# Fitting a helical minibinder to an acidic patch on MutT

Glutamates are awkward residues to bind: burying one strips away its water, and a partner has to make up that loss. This site on the DNA mismatch repair protein MutT, from Micromonosporaceae, put several of them beside greasy side chains. A target helix carried R49, R50, L53, E54 and E55, flanked by loops bearing E42, V59, V94 and E97.

Target sequence: MQAAGILLVRPDGSVLLQLRDDHAPTDANRWGIPGGLVNPGETPEAAARRELLEETGLVINTELTLFWTGATADKRLTAHVYCAATDASQEEIVVGEGRAMEFVPADKVASIALADNARPVLLDFVSSERFKRLAPSAMI

Starting binder: MEENYEGYTEEELREALRYEITQAERKAKILKKIIRYARRQNPPDEFIVESIVRLIGKIYDHGMRIIRVLEEMQQ

Co-folded model of the target and the binder:
Amino acid sequence: MQAAGILLVRPDGSVLLQLRDDHAPTDANRWGIPGGLVNPGETPEAAARRELLEETGLVINTELTLFWTGATADKRLTAHVYCAATDASQEEIVVGEGRAMEFVPADKVASIALADNARPVLLDFVSSERFKRLAPSAMI
Amino acid sequence: MEENYEGYTEEELREALRYEITQAERKAKILKKIIRYARRQNPPDEFIVESIVRLIGKIYDHGMRIIRVLEEMQQ
């Protein structure tokens, strides 16, 4: 099985995260990266775009760049995490999944209750050169 | 296919009902936004149309779970 997610970041360095609800099968009430399973015949990049659209209503037309890929210990799931910049505001987000969908400032990412599988990816991302290029206003 | 609500207390059934209604409402708001976007295209991208159909399917699934919860509450 494959999963795809997206690190969507505003110029100020805030990153779109999803607070999972009480009914989530894993990591209930923790912040994670928006995404889901890749459908049959779908590429992981297409899945990342589709999940963002279906969970928030945001259309991303720019190229997504692969940031991270990895497998679980049992090798049953391979995850693909893409990144992209957005000018979308918090007010444009319709919450379709989870308790909340929020742009979280990069300097707060390490201090919130992150899903276990998202934490290392998010910490690597906000300290990366890729993040600096996508979020030129984050560190003045 | 069918969710199993056997053994749920009355309060658990009411919580399940509220949850499924809320989920349907949230997806309907997203669906409305996507349909508005599609209306501005001529013709709409296949990607957008496929997401419209998929969201309709998800809303339908929430409706079916609501029916199942209500059926269990009648016992």

The 75-residue binder laid two helices against this surface. Every structure and outcome here was computed, and none was measured in an experiment. Each design was built on the running best and compared with it. Changes came in groups, so the reasons offered are inferences. Residues belong to the binder unless identified as the target's.

## K27→I + K29→M

Both lysines sat on the first helix. K27 formed a salt bridge with the target's E97, while K29 only grazed the target's V94. The predicted effect was strongly negative, and the change was dropped. No reliable bound arrangement emerged. Losing the partner for E97 was a plausible cause, as was removing positive charge near an acidic surface.

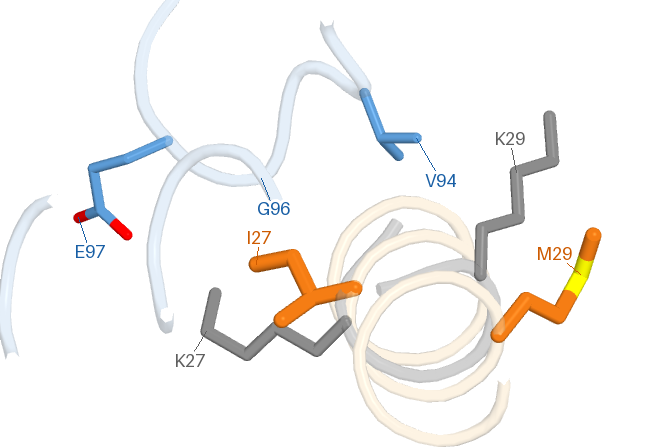
K27→I and K29→M overlaid on the earlier pose near the target's V94, G96 and E97, with old side chains gray, new ones orange and target residues blue. Dashes in these pictures mark polar contacts in a single prediction; the description keeps to bonds found in a majority of the models.

## I30→L + F47→L

I30, on the first helix, nestled among the target's E54, E55, T56, V94 and G96. F47, on the second, lay against the target's R49, R50 and L53. This design came out behind in the prediction, so the starting binder stayed. L30 lost touch with the target's G96, and L47 reached only the target's R50. Leucine kept both positions hydrophobic but apparently filled the space less well.

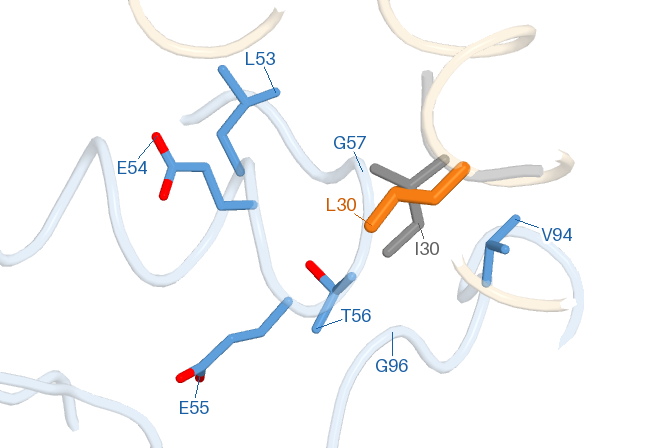
I30→L among the target's E54, E55, T56, V94 and G96.

## Q23→S + R54→N

Q23, on the first helix, brushed the target's D21 and G96. R54, on the second, made a salt bridge to the target's E54 while lying against the like-charged target R50. Computed binding went down, and the pair was set aside. S23 made no lasting contact, and N54 hydrogen-bonded to the target's E54. A neutral amide probably could not replace the charge pair, even though it relieved the repulsion between arginines.

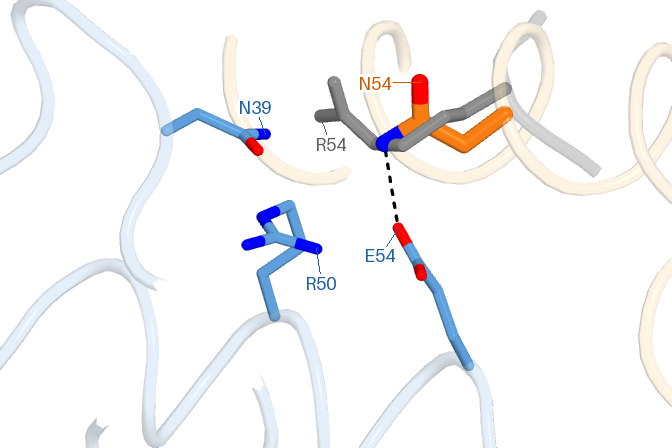
R54→N beside the target's N39, R50 and E54.

## R40→A + E72→Q

Neither R40, on the first helix, nor E72, on the second, had a persistent contact with the target. Predicted binding was essentially unchanged, and the running best stood. The replacements also stayed clear of the target, suggesting that charges outside the interface mattered little here.

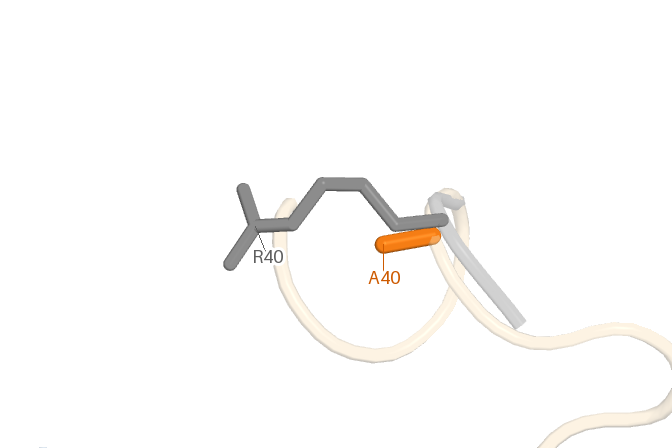
R40→A, with no target residue near enough to be drawn.

## Y37→W + I48→V

Y37, late in the first helix, rested on the target's V59. I48, on the second helix, lightly touched the target's L53 and V59. The result was expected to be a weaker binder and was not kept. W37 still met V59 without finding new partners, while V48 withdrew from the target. The bigger ring seemed to add nothing to offset the shorter side chain at 48.

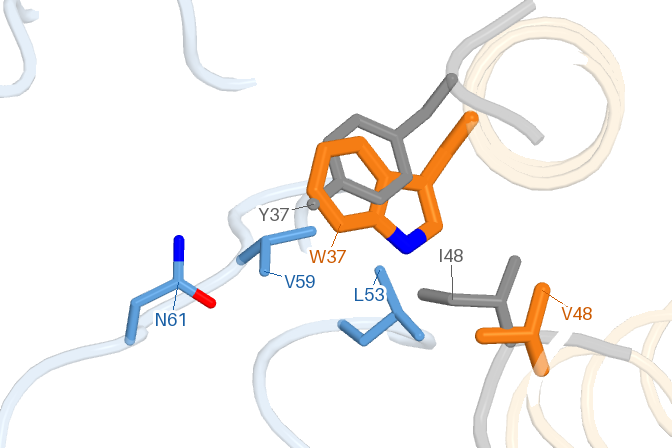
Y37→W and I48→V near the target's L53, V59 and N61.

## K33→L + Y37→F

K33, on the first helix, lay against the target's G57 and hydrogen-bonded to the backbone of the target's E92. Y37 covered the target's V59. Together the changes were expected to hurt, and neither was retained. F37 preserved the V59 contact, but L33 shifted to the target's V94, and S51 stopped packing against the target's E54. Leucine cannot donate a side-chain hydrogen bond, which made the loss of the lysine's backbone anchor a likely contributor.

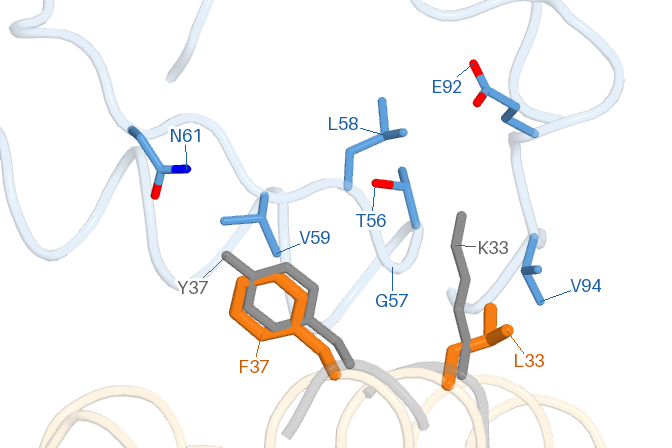
K33→L and Y37→F with the target's G57, V59, E92 and V94.

## D45→E + S51→A

D45 sat in the loop between the helices, clear of the target. S51, on the second helix, touched the target's L53 and E54 and hydrogen-bonded to the latter. The predicted effect was positive, making this the running best.

A51 kept only the L53 contact, and E45 just reached the target's N61. K33 gained a hydrogen bond to the backbone of the target's G57. Alanine favors helices and suits a leucine neighbor, which may have outweighed the lost serine hydrogen bond.

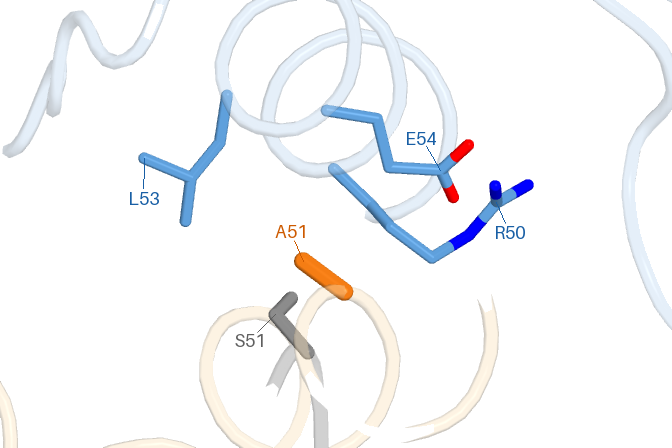
S51→A facing the target's R50, L53 and E54.

## I30→R + L55→T

I30 was now seated among the target's E54, E55, T56 and V94, and L55, on the second helix, leaned on the target's E54. Computed binding fell sharply, and the design was discarded. The prediction could not settle on a complex. Although acids were nearby, arginine was probably too long and polar for the snug site at 30, and threonine offered less hydrophobic surface at 55.

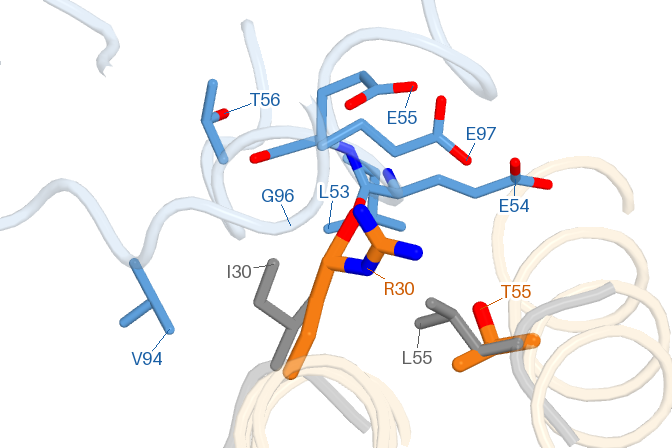
I30→R and L55→T with the target's L53, E54, E55, T56 and V94.

## F47→L + L55→V

F47 spanned the target's R49, R50 and L53, and L55 lay against the target's E54. This pair came out behind in the prediction and was left out. V55 still touched E54, but L47 reached only the two arginines, and I48 also lost the target's L53. Both designs containing F47→L had thus shed the contact between position 47 and L53, suggesting that the ring's breadth was useful.

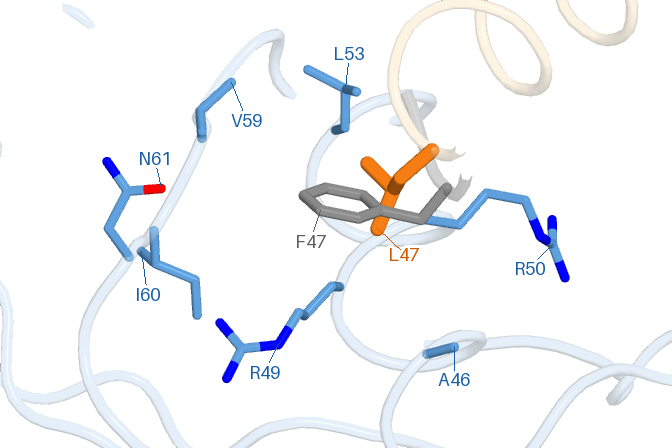
F47→L near the target's A46, R49, R50 and L53.

## K29→R + I48→R + K58→R

K29 skimmed the target's V94, I48 sat against the target's L53, and K58, on the second helix, formed a salt bridge with the target's E54. The triple change was expected to be a much weaker binder, and the running best held. There was no dependable pose to inspect. The lysine changes conserved charge, so the likeliest problem was the charged group placed against L53, although arginine's bulk could have mattered at any of the three.

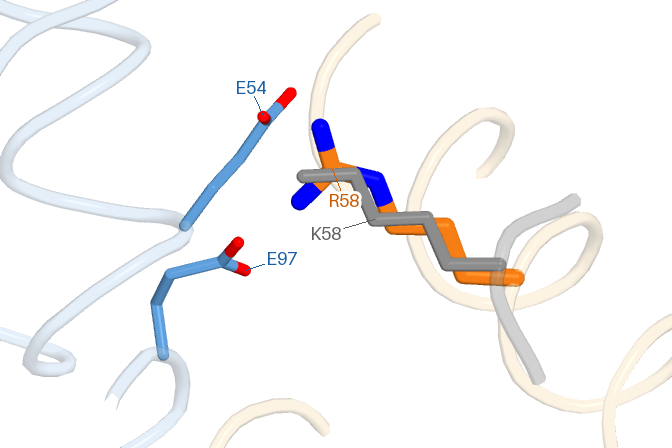
K58→R near the target's E54 and E97.

## E25→A + E50→R

E25, on the first helix, did not engage the target. E50, on the second, lay against the target's R50 but also near the like-charged target E42. Computed binding went up, and both changes were carried forward.

A25 remained out of contact. The binder's new R50 hydrogen-bonded to the backbone of the target's G41 and packed against the target's E42 and R50. Removing the repulsion between acids was the most evident explanation, though alanine at 25 may also have steadied its helix.

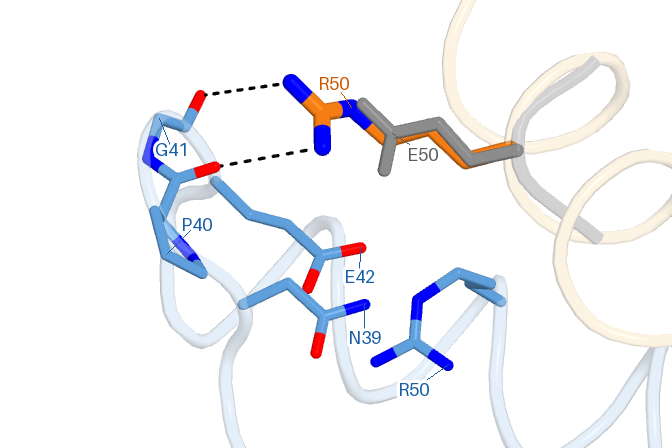
E50→R with the target's N39, P40, G41, E42 and R50.

## R26→F + E45→N

R26, on the first helix, rested on the target's V95 and hydrogen-bonded to the backbone of the target's G98. E45 made glancing contact with the target's N61. The predicted effect was negative, so the design went no further.

N45 made no contact, whereas F26 spread over the target's E55, V94, V95, G96 and R99. However, Y19 lost its hydrogen bond to the target's D21, and K27 lost one to the target's G96 backbone and ended up near the positive target R99. The wider footprint may have come at the expense of the polar contacts around it.

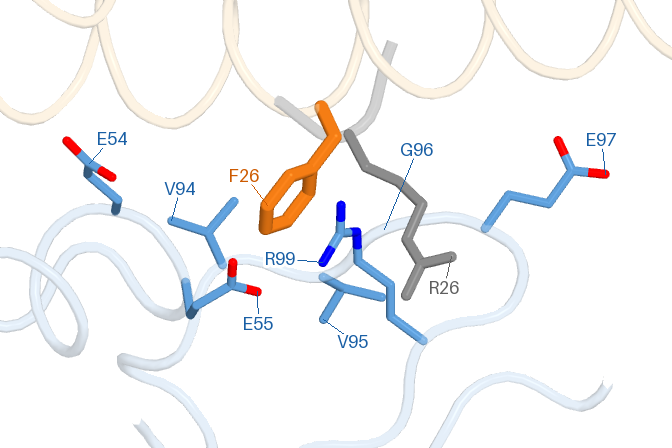
R26→F among the target's E55, V94, V95, G96 and R99.

## K33→Y + R50→D

K33 hydrogen-bonded to the backbones of the target's G57 and E92, while the binder's R50 reached the target's G41, E42 and R50. This design fell far behind in the prediction and was abandoned. No credible docking was found. Aspartate presumably restored the repulsion from E42, and a rigid tyrosine was unlikely to reproduce the lysine's backbone contacts.

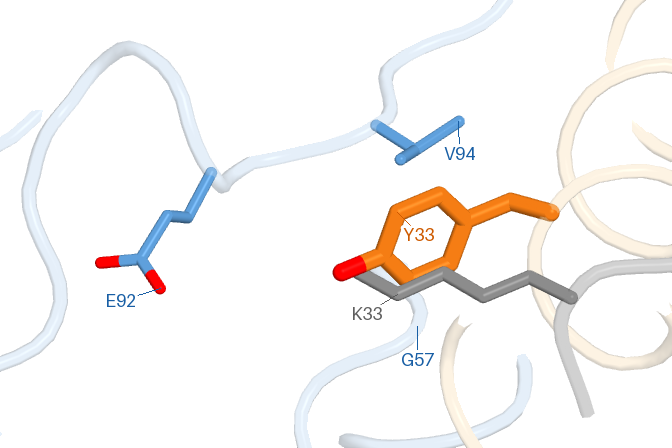
K33→Y near the target's G57, E92 and V94.

## Y19→H + I34→A + Y37→L

All three lay on the first helix. Y19 hydrogen-bonded to the target's D21 and touched the target's H23, and I34 met the target's L53. Y37 rested on the target's V59 and now hydrogen-bonded to the target's N61. The combination was expected to help, and it became the running best.

H19 left the interface, A34 still met L53, and L37 only brushed L53 and V59. Elsewhere, I30 gained the target's G57 and K58 added a salt bridge to the target's E97, while the hydrogen bonds from R26 to the target's G98 and from K33 to the target's E92 disappeared. Smaller side chains may have let the helices settle differently, but the contacts did not clearly explain the gain.

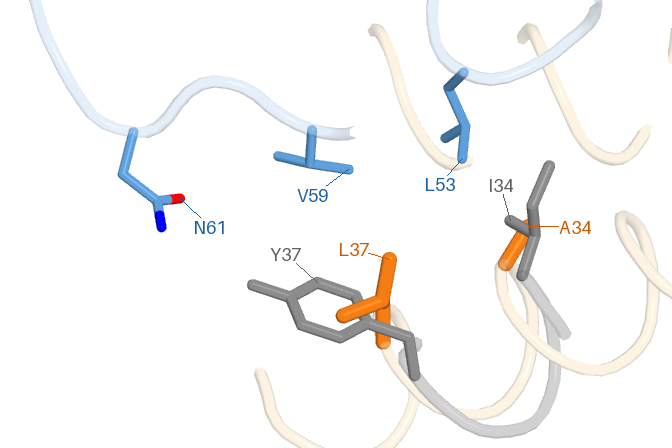
I34→A and Y37→L near the target's L53, V59 and N61.

## A51→G + K58→E

A51 sat against the target's L53, and K58 bridged the target's E54 and E97. The predicted effect was large and negative, and the changes were rejected. G51 lost L53, and the binder's E58 faced the target's E54 with matching charge. R54 lost its salt bridge to that glutamate as well. Charge reversal probably disrupted the cluster, with glycine perhaps loosening the helix too.

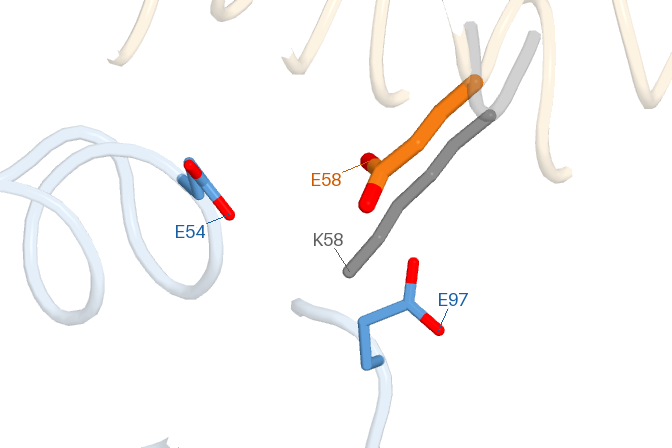
K58→E beside the target's E54 and E97.

## R54→E + L55→E

Both R54 and L55 lay against the target's E54, the arginine forming a salt bridge. These changes were expected to hurt badly and were not adopted. The binder had no trustworthy placement. Surrounding a target glutamate with more carboxylates would plausibly turn attraction into repulsion.

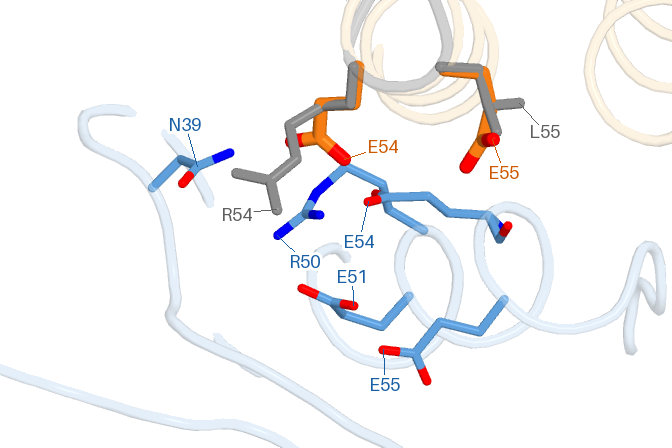
R54→E and L55→E overlaid on the earlier pose near the target's R50, E51, E54 and E55.

## F47→A + I48→V + L55→F

F47 lay along the target's R49 and R50, I48 against the target's L53, and L55 against the target's E54. Computed binding dropped steeply, leaving the running best in place. No convincing complex was obtained. Shrinking 47 and 48 probably removed much of the second helix's hydrophobic contact, while phenylalanine at 55 may have crowded E54.

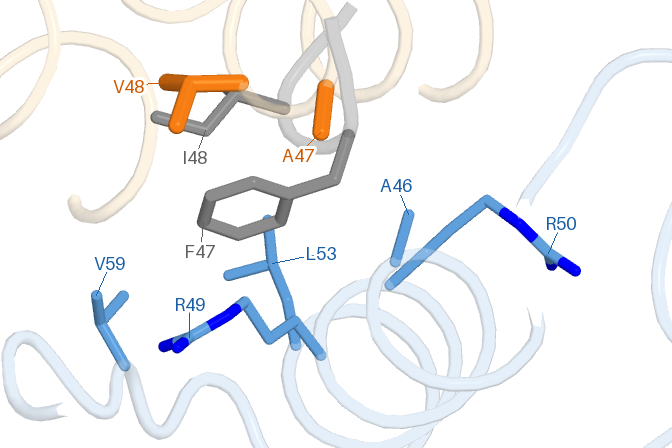
F47→A and I48→V with the target's A46, R49, R50, L53 and V59.

## The resulting binder

The best design overall carried Y19→H + E25→A + I34→A + Y37→L + D45→E + E50→R + S51→A. It came out far ahead of the starting binder in the prediction, with a confidently modelled interface.

Final binder: MEENYEGYTEEELREALRHEITQAARKAKILKKAIRLARRQNPPEEFIVRAIVRLIGKIYDHGMRIIRVLEEMQQ

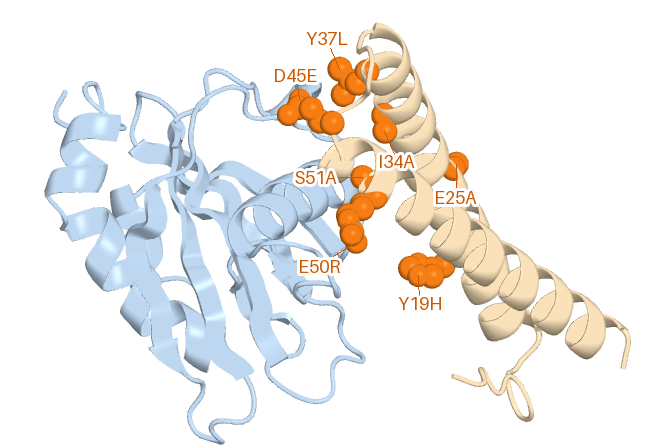
The whole final complex, with the target pale blue, the binder pale orange and side chains that differ from the start shown as orange spheres.

## What this target wants

The predictions favored a closely fitted hydrophobic center. I30 sat among the target's E54, T56, G57 and V94, while A34, I48 and A51 gathered around the target's L53. F47 covered the target's R49 and R50, and L55 lay against the target's E54. Alanine sufficed at 34 and 51, and neither 19 nor 37 needed an aromatic ring.

Around that center, the predictions favored long, positive side chains. R54 and K58 paired with the target's E54, K58 also reached the target's E97, and the binder's R50 lay against the target's E42. K27 and K33 hydrogen-bonded to the target's backbone at G96 and G57, while R26 and K29 rested on the target's V95 and V94.

They disfavored designs with acids at 50, 54, 55 or 58, arginine at 30 or 48, smaller side chains at 47, 48 or 55, or uncharged replacements at 26, 27 or 33. No change was tested alone, so these preferences are best read as patterns across the predictions.